Mutating an antibody Fv against the UPF0102 protein SapgrDRAFT_0318

A phenylalanine in a loop near the end of the chain is the landmark of this site on SapgrDRAFT_0318, a bacterial UPF0102 protein. The binder was an antibody Fv, numbered here sequentially along each chain. Every structure and every effect on binding described below came from computational prediction, and none was measured.

Target, possibly one domain of the full protein: MAKHHKIGILGEKMALEYLLKQGYQLKAKNWRYGRAEIDLVVFKENILVFVEVKTRKNAAFGPPELAVTQKKQQLLFEAAAAYMHAENYEEEIRFDVIAIQLSAHEAIKHFEDAFFPIWDGNTN

Starting Fv: VH: EVHLVESGGGLVQPGRSLRLSCAASGFTFSDHLMHWVRQAPGKGLEWVSDIKRKGDSTGYADSVKGRFTVSRDNAKNSLYLQMNSLRGEDTAIYYCAKSLLGIGGSYTRIMDVWGQGTTVTVSS VL: DIQMTQSPILLSASVGDRVTITCRASQSVRIRLNWYQQRTNGSPRLLIYAANILQSGVPSRFSGSGSGTDFTLTINSLQPDDEADYYCQQDGLNSPLTFGAGTRLEIK

In the starting model, that phenylalanine, Phe116, lay against heavy Tyr107, heavy Thr108 and light Ala50. Heavy Tyr107 also reached the target's helical residues Phe77 and Met84 and its strand residue Ile93. Heavy Lys52, Arg53 and Arg109 formed salt bridges to the target's Glu91, Glu90 and Glu92, respectively, and light Arg30 paired with its Asp113. Each design was made from the best so far, the incumbent, and compared with it. Below, binder residues are labelled heavy or light, and unlabelled residues belong to the target.

Design 1. The first mutations were heavy H32Y/L101W. Heavy His32, in CDR-H1, had no lasting contact with the target, while heavy Leu101, in CDR-H3, rested on Trp119. The pair was predicted to be beneficial and became the incumbent. Heavy Trp101 kept Trp119 and also reached Phe77, heavy Tyr32 stayed off the target, and a hydrogen bond from heavy Lys54 to Asn88 disappeared. The larger ring plausibly covered more aromatic surface, though neither mutation was tested alone.

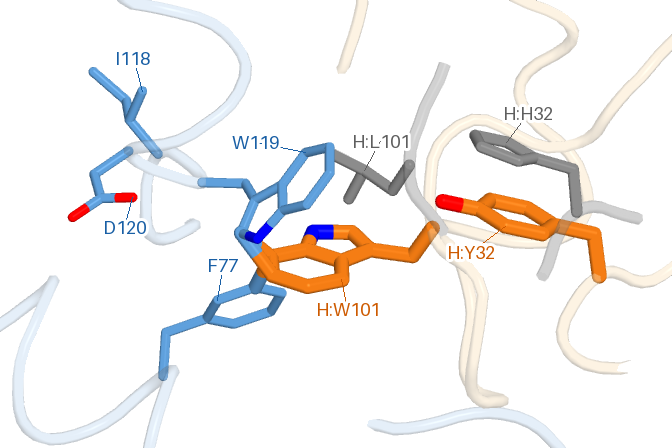
Heavy H32Y/L101W near Phe77, Ile118 and Trp119, with old side chains gray, new ones orange and target residues blue. Here and below, any dashes link polar atoms that lie close in one sampled model; some don't hold up in repeat predictions, and the text doesn't count them.

Design 2. Heavy K52Y/R53K changed neighbouring CDR-H2 residues. Heavy Lys52 had a salt bridge to Glu91, and heavy Arg53 lay along Glu90 and paired with its charge. The design ranked far worse, and the complex could not be modelled reliably. Lysine preserves arginine's charge, whereas tyrosine cannot form a salt bridge, which made heavy K52Y the likelier cause.

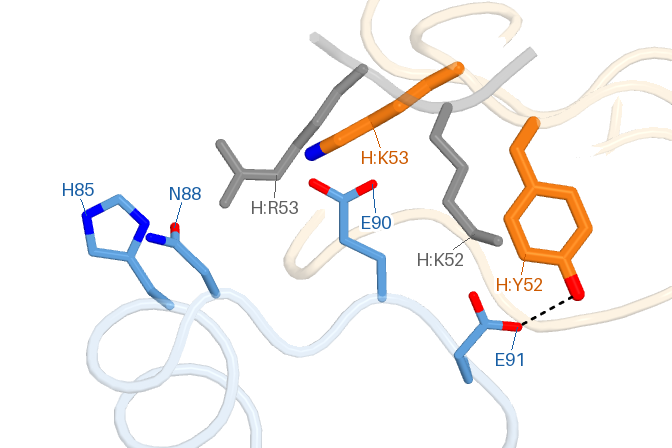
Heavy K52Y/R53K beside Asn88, Glu90 and Glu91.

Design 3. Light G92T/L93V altered CDR-L3, where light Gly92 made no regular contact and light Leu93 only grazed Glu92. The modelled interaction got weaker. Light Val93 packed against Ile47 and Glu92, and light Arg30 gained a salt bridge to Glu112, but heavy Tyr107 lost Phe77 and light Arg32 lost Phe116. Light Thr92 did not engage the target. Replacing a flexible glycine may have strained the loop, trading central contacts for peripheral ones.

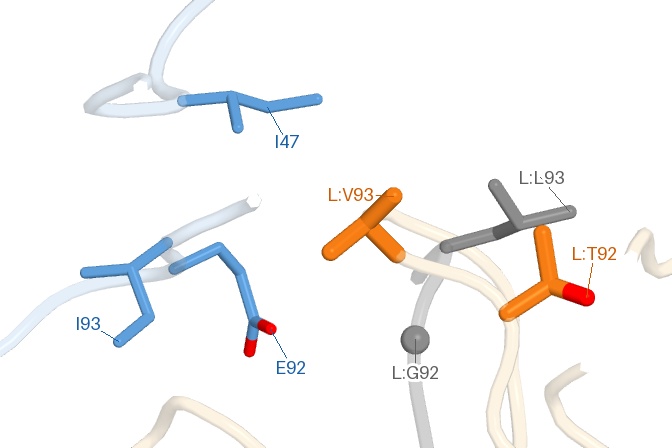
Light G92T/L93V with Ile47, Glu92 and Ile93.

Design 4. Heavy I110N came with light R32T. Heavy Ile110 had packed against Phe116. Light Arg32, in CDR-L1, touched the same ring, formed a salt bridge with Asp113 and hydrogen-bonded to the Ile93 backbone. The pair was predicted to be strongly deleterious, and no dependable binding arrangement emerged. A polar amide beside Phe116 could have been costly, as could the loss of arginine's contacts; this design did not separate them.

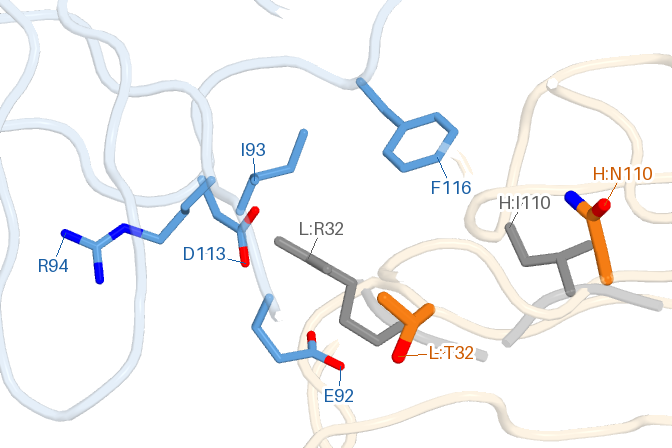
Heavy I110N and light R32T near Ile93, Asp113 and Phe116.

Design 5. Heavy R53I was combined with light A50W. Heavy Arg53 had been paired with Glu90, and light Ala50, in CDR-L2, sat against Phe116. The combination was predicted to destabilize the complex greatly, leaving the Fv's placement uncertain. Tryptophan may have been too large for a space where alanine already touched the ring, although the charge facing Glu90 was removed too.

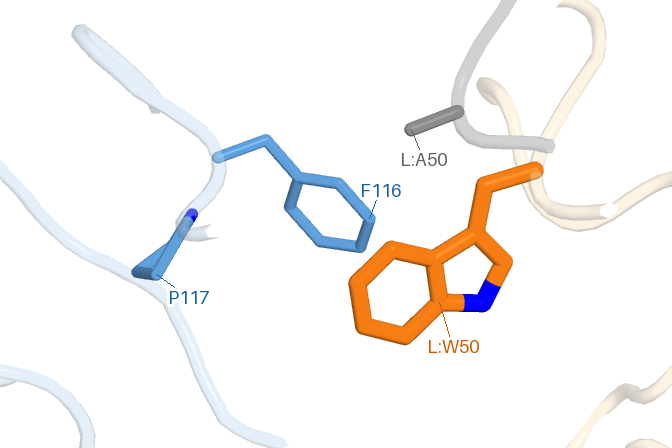
Light A50W next to Phe116 and Pro117.

Design 6. Heavy R53F/I110L replaced the arginine that paired with Glu90 and the isoleucine that touched Phe116. The change was predicted to be neutral, so the incumbent stayed. The Fv shifted: heavy Phe53 lay against Glu90, while heavy Leu110 and light Arg32 were off Phe116. Heavy Lys54 picked up hydrogen bonds with Asn88 and, through backbone, with Glu90, perhaps compensating. The Glu90 salt bridge thus looked dispensable, which pointed toward light A50W in design 5.

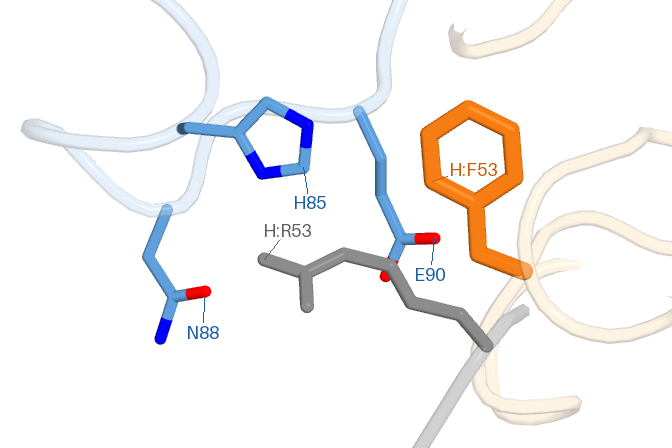
Heavy R53F near His85, Asn88 and Glu90.

Design 7. Next came heavy K54E with light I31L. In the incumbent, heavy Lys54 had no persistent contact, and light Ile31 packed against Asp113 and Phe116. This design ranked worse. Light Leu31 lost Phe116 and only brushed Asp113, and heavy Glu54 found no partner. Leucine's different branching may have fitted less well, or the new negative charge may have been repelled by the acidic loop facing CDR-H2.

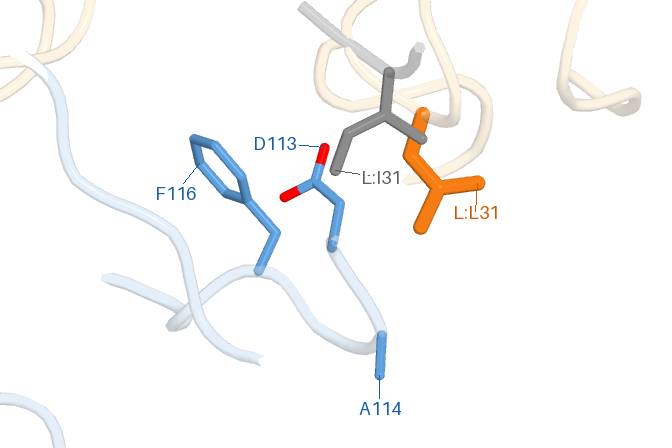
Light I31L beside Asp113, Ala114 and Phe116.

Design 8. Heavy I103M/G105H changed the middle of CDR-H3. Heavy Ile103 made glancing contact with Ala81 and Met84, and heavy Gly105 shared a backbone-to-backbone hydrogen bond with Glu91. The ranking was essentially unchanged, and the pair was not kept. Heavy Met103 lay off the target, while heavy His105 packed against Phe77. That aromatic contact may have offset the lost hydrogen bond.

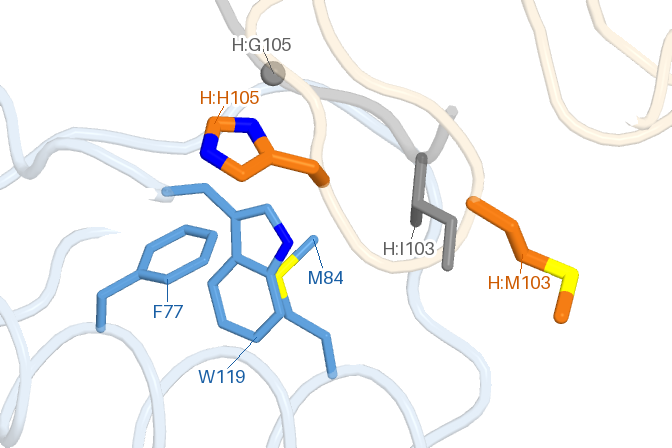
Heavy I103M/G105H with Phe77, Met84 and Trp119, the old binder superimposed on the new pose.

Design 9. Heavy Y107M and light Y49W each replaced a tyrosine. Heavy Tyr107 spanned Phe77, Ile93 and Phe116, and light Tyr49, a framework residue, also touched Phe116. The pair was predicted to be deleterious, with a structure too uncertain to read for contacts. A flexible methionine may have been a poor substitute for a flat ring among these hydrophobic residues, but the bulkier tryptophan could also have interfered.

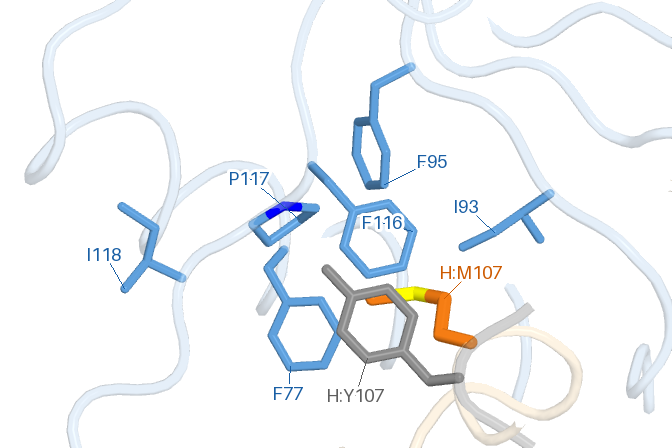
Heavy Y107M amid Phe77, Ile93, Phe116 and Pro117.

Design 10. Heavy K52Y/G105N changed two partners of Glu91: the lysine that paired with its side chain and the glycine that bonded to its backbone. The modelled interaction became much weaker, and no trustworthy pose was found. Heavy position 105 had accepted histidine in design 8, while both designs carrying heavy K52Y fell sharply. The Glu91 salt bridge, or room for a slender side chain there, therefore probably mattered.

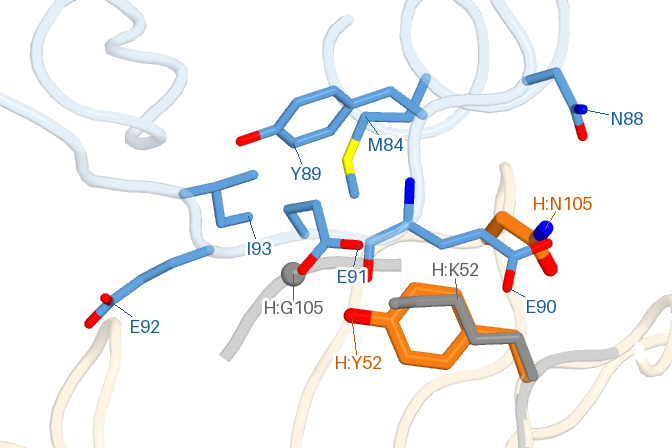
Heavy K52Y/G105N near Glu90, Glu91 and Glu92, with the variant overlaid on the earlier design's pose.

Design 11. Light S56N/L93P replaced a CDR-L2 serine with no regular contact and the CDR-L3 leucine that skimmed Glu92. The design ranked far better and became the incumbent. Light Pro93 packed against Ile47 and Glu92, while light Asn56 stayed clear of the target. As the pose shifted, heavy Trp101 gained Ala81 and Met84 but left Trp119, heavy Ile103 reached Glu90, and light Arg30 lost its salt bridge to Asp113. Valine had touched the same residues as proline in design 3, so those contacts alone seemed insufficient. Proline may instead have stiffened the loop in a useful shape, though light S56N could have contributed.

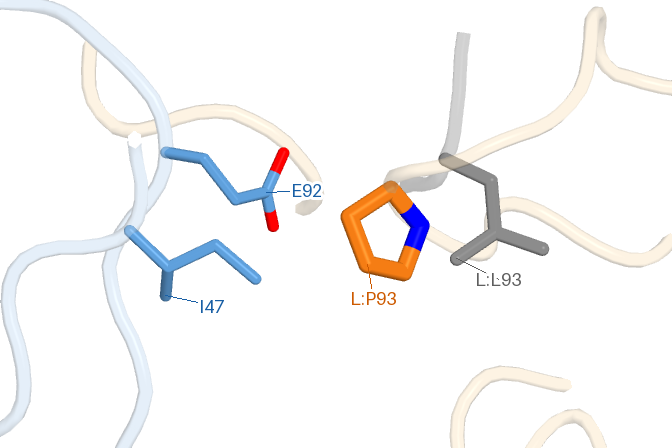
Light L93P beside Ile47 and Glu92.

Design 12. Heavy G104L/I110F returned to CDR-H3, where heavy Gly104 now made a backbone-to-backbone hydrogen bond with Glu90 and heavy Ile110 touched Phe116. A large destabilization of the complex was predicted. In a shifted pose, heavy Leu104 took over Phe77, Ala81 and Met84, and heavy Trp101 gave up the latter two for Trp119. The backbone pairing of heavy positions 104 and 105 with Glu90 and Glu91 was lost, and heavy Phe110 missed Phe116. The leucine may have displaced better contacts than it made, although the phenylalanine could share responsibility.

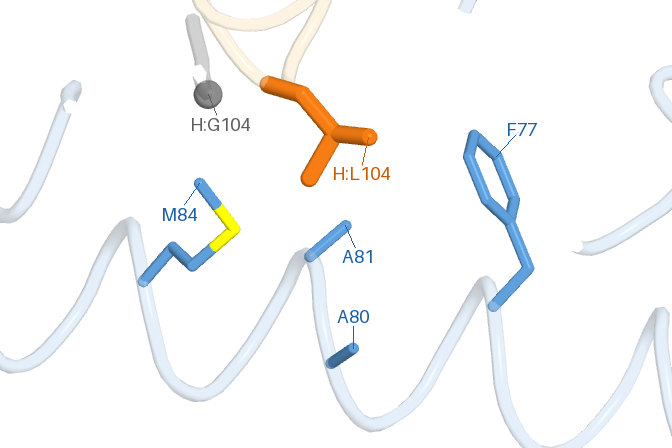
Heavy G104L with Phe77, Ala81 and Met84, the old binder superimposed on the new pose.

Design 13. Light D91S was a single mutation in CDR-L3, at an aspartate with no lasting target contact. It was predicted to stabilize the complex and was carried forward. The serine did not touch the target either, but heavy Trp101 regained Trp119 and light Arg30 regained its salt bridge to Asp113. Heavy Ser106 left Phe116, and heavy Arg109 lost its salt bridge to Glu92. The effect was presumably indirect, perhaps from removing a negative charge from a binder facing an acidic surface.

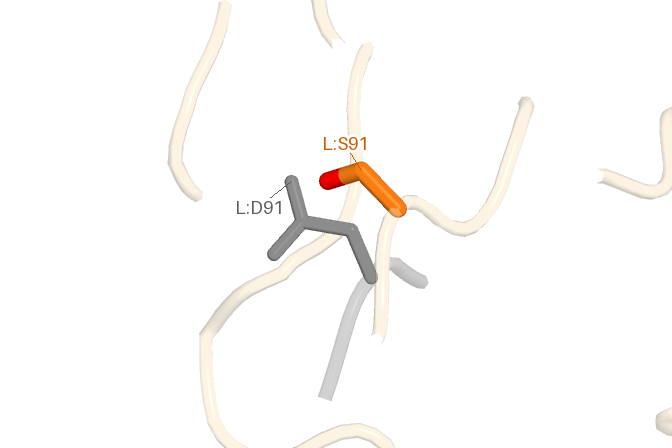
Light D91S, with no target residue near enough to be drawn.

Design 14. Light N52S/G92V changed residues in CDR-L2 and CDR-L3, neither in steady contact with the target. The result ranked far worse. Both new residues also stayed off the target, yet the pose moved: heavy Trp101 exchanged Ala81 and Met84 for Phe116, and heavy Ile103 lost Met84. As in design 3, a β-branched residue had replaced light Gly92, suggesting that the loop depended on glycine's small size or flexibility. Both designs, however, carried a second mutation.

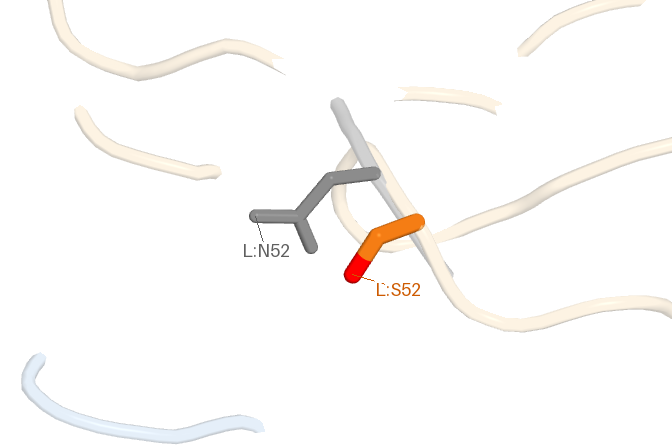
Light N52S, with the target too distant to be shown.

Design 15. Light Y49V/A50M replaced adjacent residues that both lay against Phe116. The predicted effect was deleterious. Both replacements still touched Phe116, and light Val49 added Ile118, but light Ile31 lost the ring. Methionine may have crowded this corner, consistent with the tryptophan in design 5, or valine may have covered Phe116 less well than tyrosine.

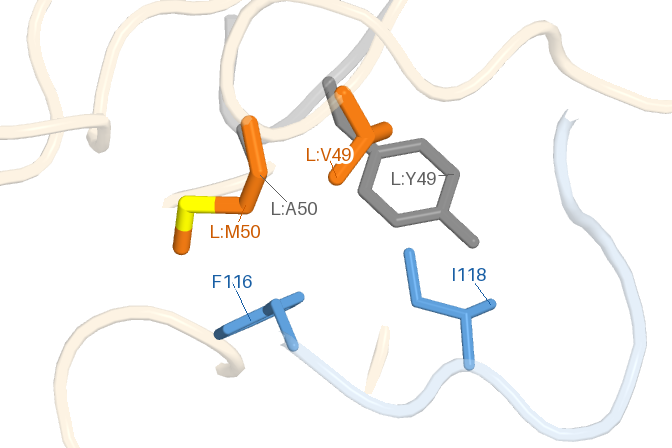
Light Y49V/A50M against Phe116 and Ile118.

Design 16. Light R32G removed a side chain that formed salt bridges with Glu92 and Asp113 and a hydrogen bond to the Ile93 backbone. The mutation was predicted to be neutral and was not adopted. The glycine made no steady contact, but heavy Arg109 resumed its salt bridge to Glu92, possibly standing in. A well-connected residue can thus be replaceable, and design 4 more likely suffered from heavy I110N or from threonine itself than from losing arginine.

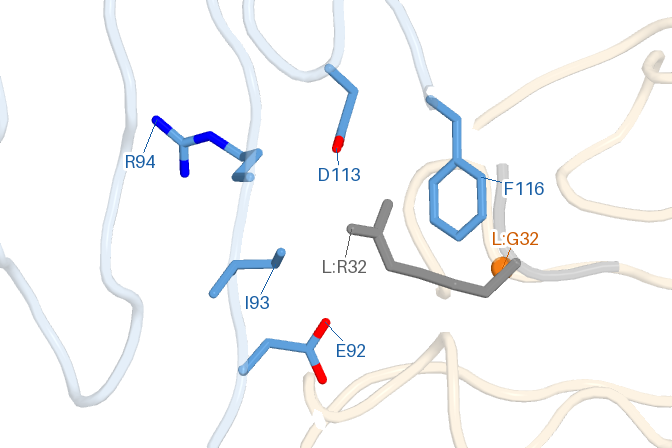
Light R32G near Glu92, Ile93 and Asp113.

The overall best was design 13, carrying heavy H32Y/L101W and light S56N/D91S/L93P. It ranked far better than the start, and its interface was predicted with confidence.

Final Fv: VH: EVHLVESGGGLVQPGRSLRLSCAASGFTFSDYLMHWVRQAPGKGLEWVSDIKRKGDSTGYADSVKGRFTVSRDNAKNSLYLQMNSLRGEDTAIYYCAKSLWGIGGSYTRIMDVWGQGTTVTVSS VL: DIQMTQSPILLSASVGDRVTITCRASQSVRIRLNWYQQRTNGSPRLLIYAANILQNGVPSRFSGSGSGTDFTLTINSLQPDDEADYYCQQSGPNSPLTFGAGTRLEIK

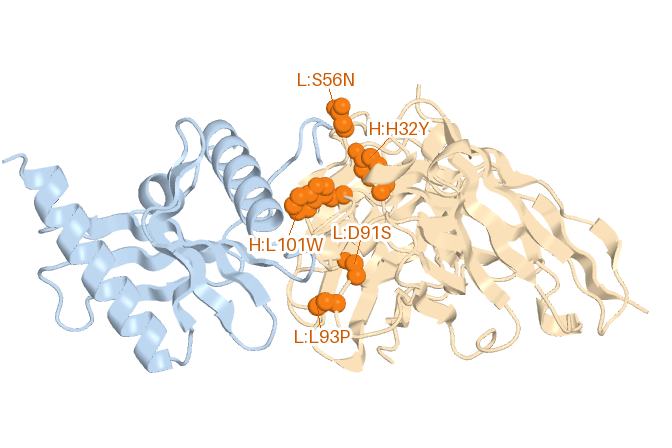
The whole final complex, with the target pale blue, the binder pale orange and side chains that differ from the start as orange spheres.

The predictions favored a binder that covers the target's hydrophobic surface with rings: tryptophan at heavy 101 across Phe77, Ala81, Met84 and Trp119, and tyrosine at heavy 107 among Phe77, Ile93, Phe116 and Pro117. Around Phe116 they favored the existing close fit of heavy Ile110 and light Ile31, Tyr49, Ala50 and Ile53. Along the acidic loop, they favored lysine at heavy 52 for Glu91 and glycine at heavy 104 for backbone pairing with Glu90, while the arginines at heavy 53 and light 32 appeared replaceable. In CDR-L3, the preferred run was a small neutral residue at light 91, glycine at 92 and proline at 93.

The predictions argued against tyrosine at heavy 52, bulk at light 50 or heavy 104, a polar residue at heavy 110, β-branching at light 92, and negative charge near the acidic surface. Most of these preferences were inferred from paired mutations, and all remain untested by experiment.